# Nanobody substitutions at a helical site on a Sel1 repeat protein

The site on this Sel1 repeat family protein from Ectothiorhodospiraceae is chemically mixed. Its helices present aromatic and aliphatic side chains among histidines, glutamates and arginines, with more polar and charged groups on the adjoining loops. A binder must cover the nonpolar surface without stranding those groups, which need either water or a partner.

Target sequence: MAQAAYAIGRRYEMGDGVAMQMETAARFYRQAALRGLPEAQHALGFLHATGQGVPRSNELAVSWLQQAAENGHAEAQHNLGVMYAEGRGVEVDYQTAVKWFYQAAINGCGPAREWLESRSDEAITVG

Starting binder, a 113-residue nanobody (VHH): QVQLVESGGGLVQPGRSLRLSCAASGYTVSRYLLAWYRQAPGKQRELVASIFGYLFIRYADSVKGRFTISRDNGKNTVYLQMNSLKPEDTAVYYCNVPGKEYWGQGTQVTVSS

In silico complex, binder last:
């Protein structure tokens, strides 16, 4: 089950009842992510962005974050917005970034709502 | 020569709050991953929260909603705001870079009536 694999990955990422092992966490997250679980796709994107247990790659992080974001994961939507706003693993695209921040805010991501509110109070700025 | 110095621990009653600080030198907290860990007596060290630039903040399930990780780039410091503390939060708290061995002395948090 994708959710069971994700739960095991969380235990290894956090050291919950087992010693922390990021390579093992990544393997379990990958199993769940390939089956479409957004939480696992987001977690695997995090591990690639930071090089924990897998080679560091902003491009792979964006790929997994994209899938999680399309599946409605609010934190992934926010993080994908940052990737586009700052050009990490993708070319800078502020309109795409705003789209993802808006989706994240709708899905309850407070930081994304705050980002949008600060931009609406200011003239458009070069980022 | 990365150095990470934890402070802010103490003895508090259940339901109270503490704020831990992790002052870094030789490591730029605004650009890179930093995490809070804890280790209770007889238990393995566990990840509590992590922060990576403006991209990712992740929390252990047991602290989500009660703890907040943040940073002050001007002071090169990462914080852990711990609200609604419970006896099971009792541990030595450490900050470190995931995958590295920059462990300091840690700061003791004891939640007891």
């Amino acid at each position: 089950m994708a959710q069971a694999a994700y739960a095991i990955g969380r235990r290894y990422e956090m050291g919950d009842g087992v010693a922390m092992q990021m390579e093992t966490a990544a393997r379990f997250y990958r199993q769940a992510a390939l089956r479409g679980l957004p939480e696992a796709q987001h977690a695997l994107g995090f591990l690639h962005a930071t090089g924990q247990g897998v080679p560091r790659s902003n491009e792979l992080a964006v790929s997994w974050l994209q899938q999680a974001a399309e599946n409605g994961h609010a934190e992934a939507q926010h993080n994908l917005g940052v990737m586009y706003a700052e050009g990490r693993g993708v070319e800078v695209d502020y309109q795409t970034a705003v789209k993802w921040f808006y989706q994240a805010a709708i899905n309850g991501c407070g930081p994304a709502r705050e980002w949008l509110e600060s931009r609406s109070d200011e003239a458009i700025t070069v980022g | 020569q990365v150095q990470l110095v934890e402070s802010g621990g103490g003895l508090v009653q259940p339901g109270r709050s503490l704020r831990l600080s992790c002052a870094a030198s030789g490591y730029t907290v605004s650009r890179y991953l930093l995490a809070w860990y804890r280790q209770a007596p007889g238990k393995q060290r566990e990840l509590v929260a992590s922060i990576f630039g403006y991209l990712f903040i992740r929390y252990a399930d047991s602290v989500k909603g009660r703890f907040t990780i943040s940073r002050d780039n001007g002071k090169n410091t990462v914080y852990l705001q711990m609200n609604s503390l419970k006896p099971e939060d009792t541990a030595v708290y450490y900050c470190n870079v995931p995958g590295k061995e920059y462990w300091g002395q840690g700061t003791q948090v004891t939640v007891s009536s």

Residues are numbered sequentially along each chain, not by an antibody scheme. All structures and outcomes here are computed predictions, and none has been verified by measurement. Each variant is compared with its parent, the best design up to that point.

## F56T

Predicted engagement of the target by the F56T variant wanes sharply. In the parent, this CDR2 phenylalanine lies against target H42, F46, A49, L65 and N79. With threonine, the model finds no reliable binding arrangement. A small, polar side chain probably cannot replace the ring on this largely nonpolar patch.

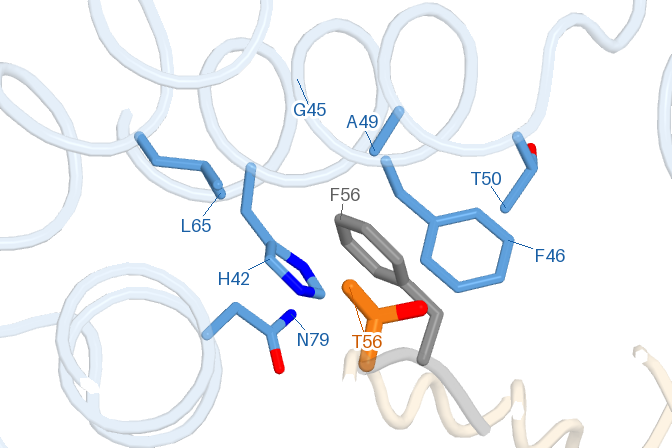
F56T near target H42, F46, A49 and L65, with the old side chain gray, the new one orange and target residues blue. Throughout, dashed lines are the polar contacts of just the one model drawn; the text goes by what most predictions agree on, which may be fewer bonds.

## F56V/R58L

When F56V/R58L is put into CDR2, predicted affinity falls steeply. The variant again cannot be placed with confidence. Besides shrinking residue 56, it removes an arginine that forms a salt bridge with target E13, hydrogen-bonds to H42 and covers A43 and F46. Either loss could be responsible.

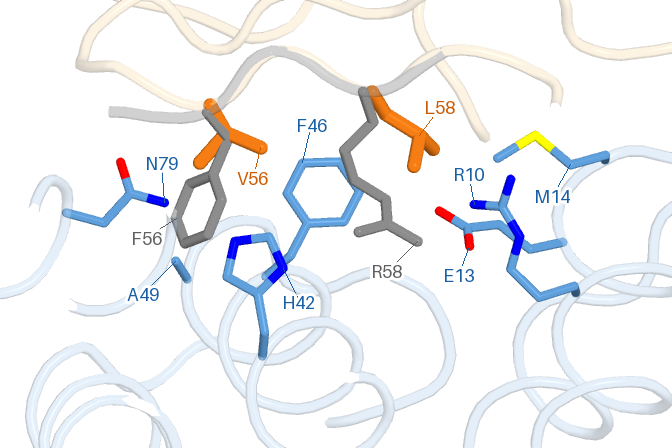
F56V/R58L laid onto the earlier design's pose, near target E13, H42, F46 and A49.

## Y32D/L55W

Relative to the parent, Y32D/L55W strengthens the predicted association. Binder residue 32, in CDR1, has no persistent contact in either form. In CDR2, L55 touches target V82, M83 and R88, whereas W55 spreads over V82, E114 and W115, and its backbone hydrogen bond moves from target N79 to H78. The broad indole is the likelier contributor, although it is not tested alone here. Both substitutions are carried forward.

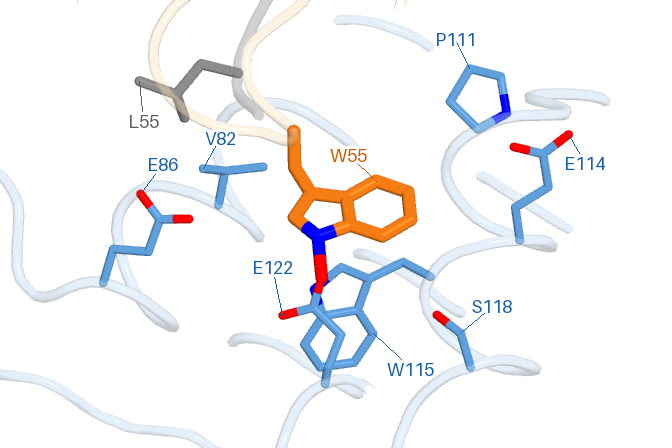
L55W among target V82, E114 and W115.

## S50Q

With S50Q in place, the target is predicted to be engaged better than by the parent. Both side chains at this CDR2 position touch target F46, but the longer glutamine also hydrogen-bonds to target Q52, a plausible source of the gain. Binder framework residue Q44 adds a hydrogen bond to the target G15 backbone. S50Q is retained.

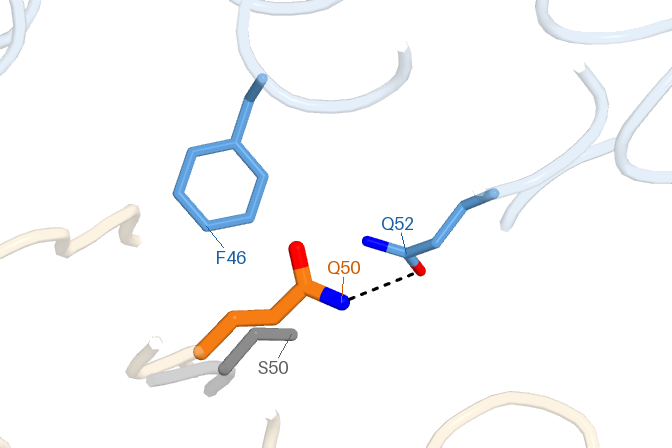
S50Q beside target F46 and Q52.

## L33Y

Modelled engagement by the L33Y variant weakens. The CDR1 leucine rests on target F46, T50 and Q52, while tyrosine keeps only T50, and binder F52 loses contact with target R88. The larger, rigid ring may fit this space poorly. The parent is kept.

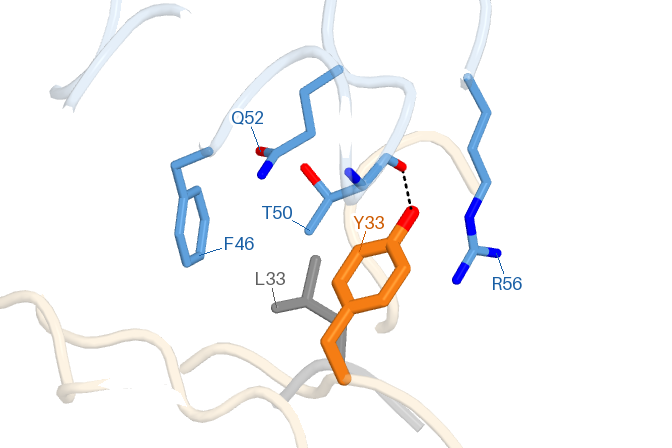
L33Y near target F46, T50 and Q52.

## W55S/F56L

Introducing W55S/F56L lowers predicted affinity. Binder S55 merely grazes the target, without the backbone bond to H78. Binder L56 keeps target N79, V82 and M83 but gives up F46, A49 and L65. New contacts from binder I57 and Y59 apparently do not make up for the two missing rings.

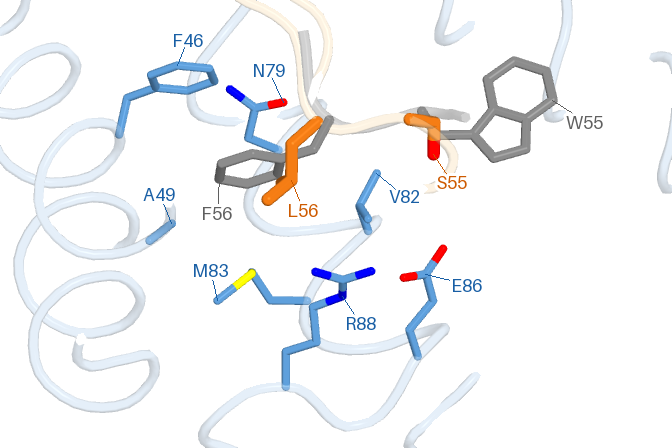
W55S/F56L near target F46, A49, V82 and M83.

## L33V/P98K

Relative to the parent, L33V/P98K leaves the predicted association essentially unaltered. The shorter valine retains target T50 but loses F46 and Q52. In CDR3, lysine hydrogen-bonds to target Q52, which proline scarcely reaches. These effects may cancel, or both may be minor, and the pair is not adopted.

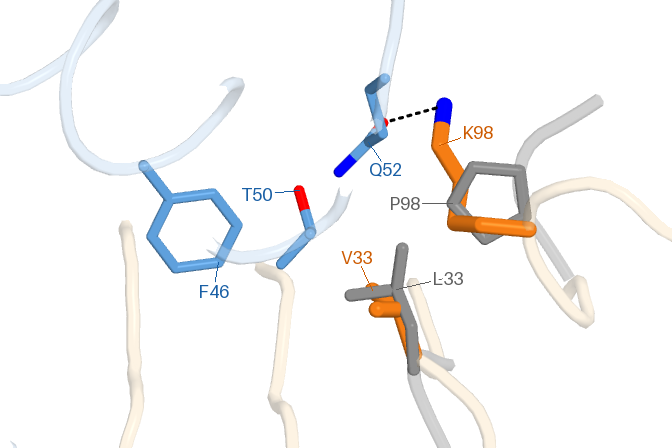
L33V/P98K near target F46, T50 and Q52.

## L33I/G53S

With L33I/G53S in place, modelled engagement is far poorer. Isoleucine keeps target F46 and T50 but loses Q52. In CDR2, serine gains a hydrogen bond to target R88, which glycine only skirts, while binder F52 loses its R88 contact. These exchanges do not explain so large a decline. The loop may need glycine's backbone freedom, but that is not tested separately.

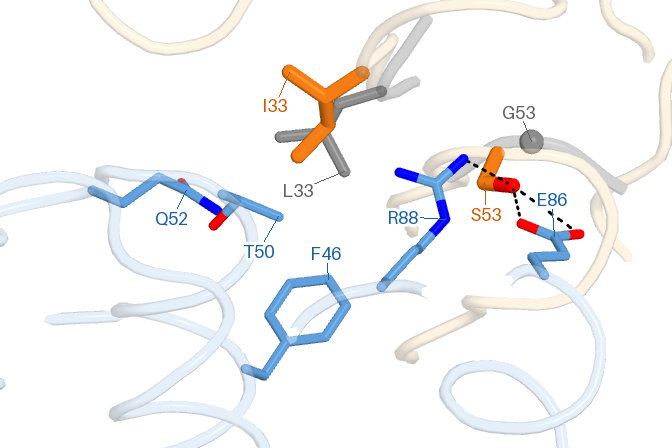
L33I/G53S near target F46, T50, Q52 and R88.

## G99H

Predicted engagement by the G99H variant persists about unchanged. The CDR3 glycine has no lasting contact, whereas histidine hydrogen-bonds to the target T50 backbone and touches G51. Meanwhile, binder R58 loses target A43, and binder Q44 loses its bond to G15. The added contacts bring no net benefit, so the parent stays.

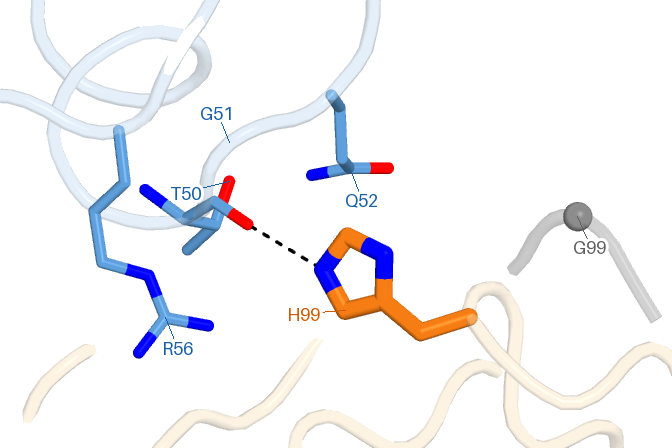
G99H near target T50 and G51, with the old binder laid onto the new pose.

## I57T/R58Y

When I57T/R58Y enters CDR2, expected affinity drops greatly. Threonine preserves the backbone hydrogen bond to target N79 but loses isoleucine's contact with P111. Tyrosine covers target H42, A43 and F46 as arginine does, yet cannot form the salt bridge to E13. Coverage without charge may be insufficient, though both substitutions could contribute.

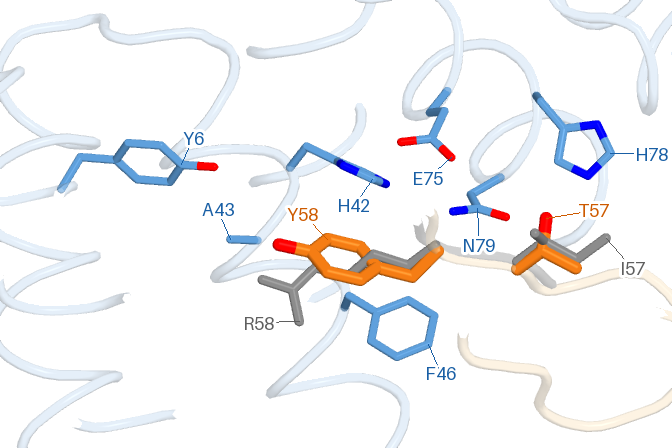
I57T/R58Y near target H42, A43, F46 and N79.

## W55G/I57L

Relative to the parent, W55G/I57L greatly weakens the modelled association. Glycine forfeits the tryptophan's packing on target V82, E114 and W115 and its backbone bond to H78. Leucine still reaches target P111 but lacks the backbone bond to N79. Losing both bonds suggests that CDR2 no longer seats properly against this helix.

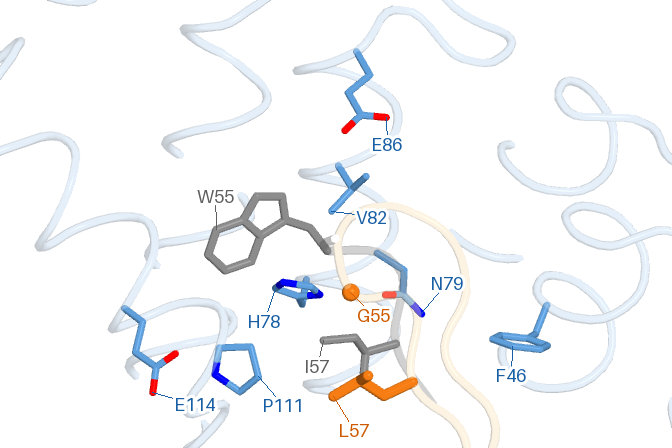
W55G/I57L near target H78, N79, V82 and P111.

## W55M/P98W

With W55M/P98W in place, the target is predicted to be engaged less well. Methionine keeps the backbone bond to target H78 and contacts with V82 and W115, trading E114 for F101. The new CDR3 tryptophan leans on target Q52, which proline hardly touches. A flexible chain may replace the flat indole only in part, but an effect of P98W cannot be excluded.

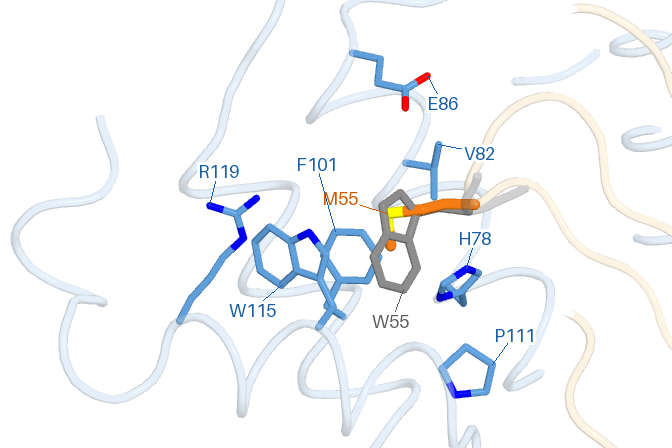
W55M among target H78, V82, F101 and W115.

## F52W/W55L

Computed engagement by the F52W/W55L variant declines steeply. At CDR2 position 52, tryptophan keeps target T50 and R88 and exchanges R56 for A49. Binder L55 only brushes target H78 and N79, without recovering the packing it has in the starting design, and binder I57 loses target P111. The bulkier residue 52 may shift the loop, compounding the loss of W55.

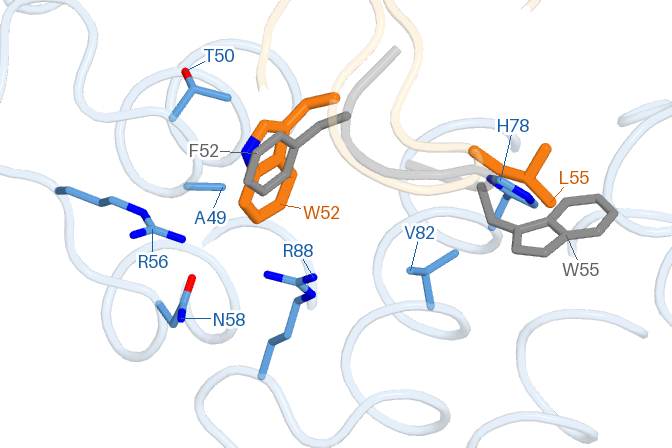
F52W/W55L near target A49, T50, H78 and R88.

## F52E/Y59S

When F52E/Y59S is put into CDR2, predicted affinity rises. Phenylalanine lies against target T50, R56 and R88; glutamate keeps T50 and forms salt bridges with both arginines. Serine preserves the backbone hydrogen bond to target E75 and adds another through its hydroxyl, although binder K64 loses its salt bridge to E75. Both new side chains complement nearby charges, so the credit cannot be divided. The pair is carried forward.

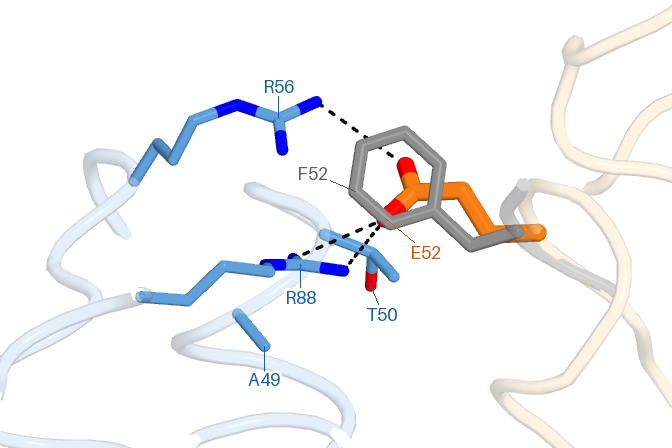
F52E beside target T50, R56 and R88.

## F56M/R58V

Relative to the parent, F56M/R58V markedly weakens the predicted association. Methionine retains much of the ring's footprint but loses target T50 and L65. Valine touches only target F46, giving up H42, A43 and the E13 salt bridge. As with F56V/R58L, ring and charge disappear together, so their effects are not separable.

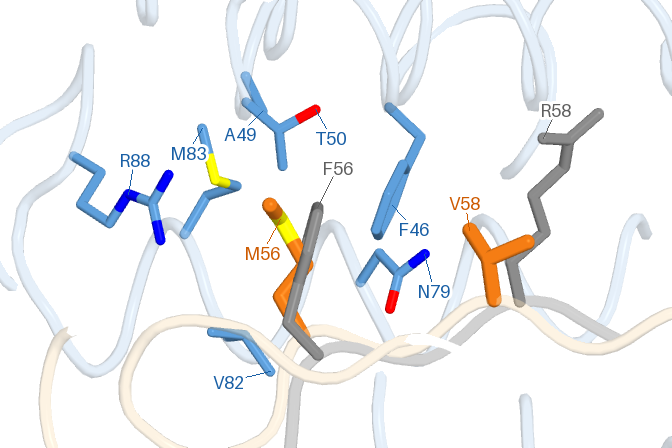
F56M/R58V near target F46, A49, T50 and V82.

## W55G

With W55G alone in place, modelled engagement is far worse. Glycine makes only glancing contact with target H78, N79 and V82, losing E114, W115 and the backbone bond to H78. Binder E52 also loses its salt bridge to target R88. This isolated substitution suggests that the tryptophan both covers target surface and steadies the surrounding loop.

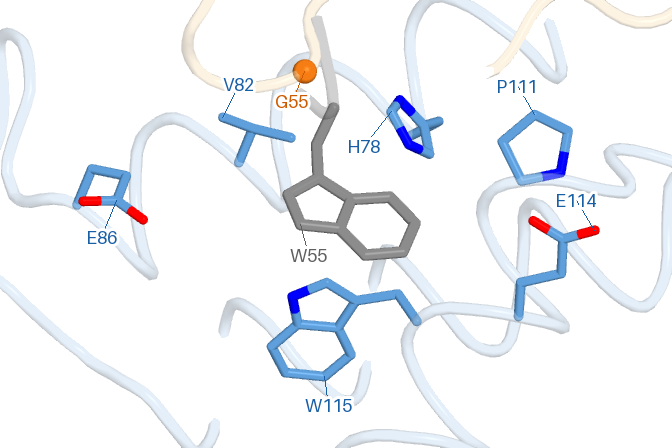
W55G near target H78, V82, E114 and W115.

## E52I/R58K

Predicted engagement by the E52I/R58K variant diminishes. Isoleucine keeps target T50 but cannot form salt bridges with R56 and R88. Lysine reproduces arginine's salt bridge to target E13 and its packing on H42, A43 and F46. The missing acid is therefore the likelier cause, though neither substitution is isolated.

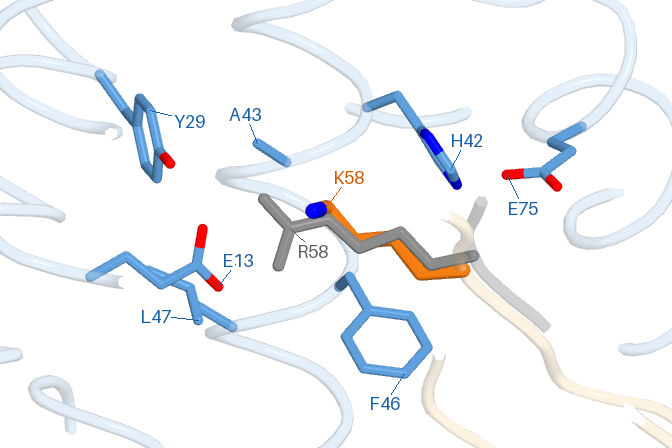
R58K among target E13, H42, A43 and F46.

## The final design and what the target favors

The best design overall carries Y32D/S50Q/F52E/L55W/Y59S. It is predicted to bind far better than the starting design, with a confidently modelled interface.

Final sequence: QVQLVESGGGLVQPGRSLRLSCAASGYTVSRDLLAWYRQAPGKQRELVAQIEGYWFIRSADSVKGRFTISRDNGKNTVYLQMNSLKPEDTAVYYCNVPGKEYWGQGTQVTVSS

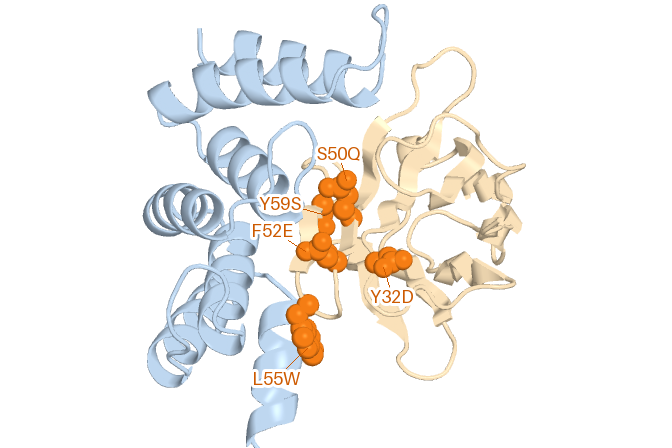
The final complex, with the target pale blue, the binder pale orange and side chains that differ from the start as orange spheres.

The predictions favor an interface carried by CDR2, with two aromatic residues at its center. Binder F56 covers the patch formed by target F46, A49, L65, V82 and M83, and binder W55 extends over V82, E114 and W115. Beside them, binder I57 packs on target P111, and the backbones of residues 55 and 57 hydrogen-bond to target H78 and N79.

Around this center, the model favors matched polar groups: an acid at binder 52 for target R56 and R88, a long cation at binder 58 for target E13, glutamine at binder 50 for target Q52, and serine at binder 59 for target E75. Of these, only the glutamine is tested alone.

The predictions disfavor shrinking either aromatic residue, removing the charge at binder 52 or 58, and replacing binder L33 with tyrosine. Variants that alter binder G53 or I57 also fare poorly, though only in combination with other substitutions. Extra CDR3 contacts with the target surface from T50 to Q52 yield no predicted gain in the variants tested.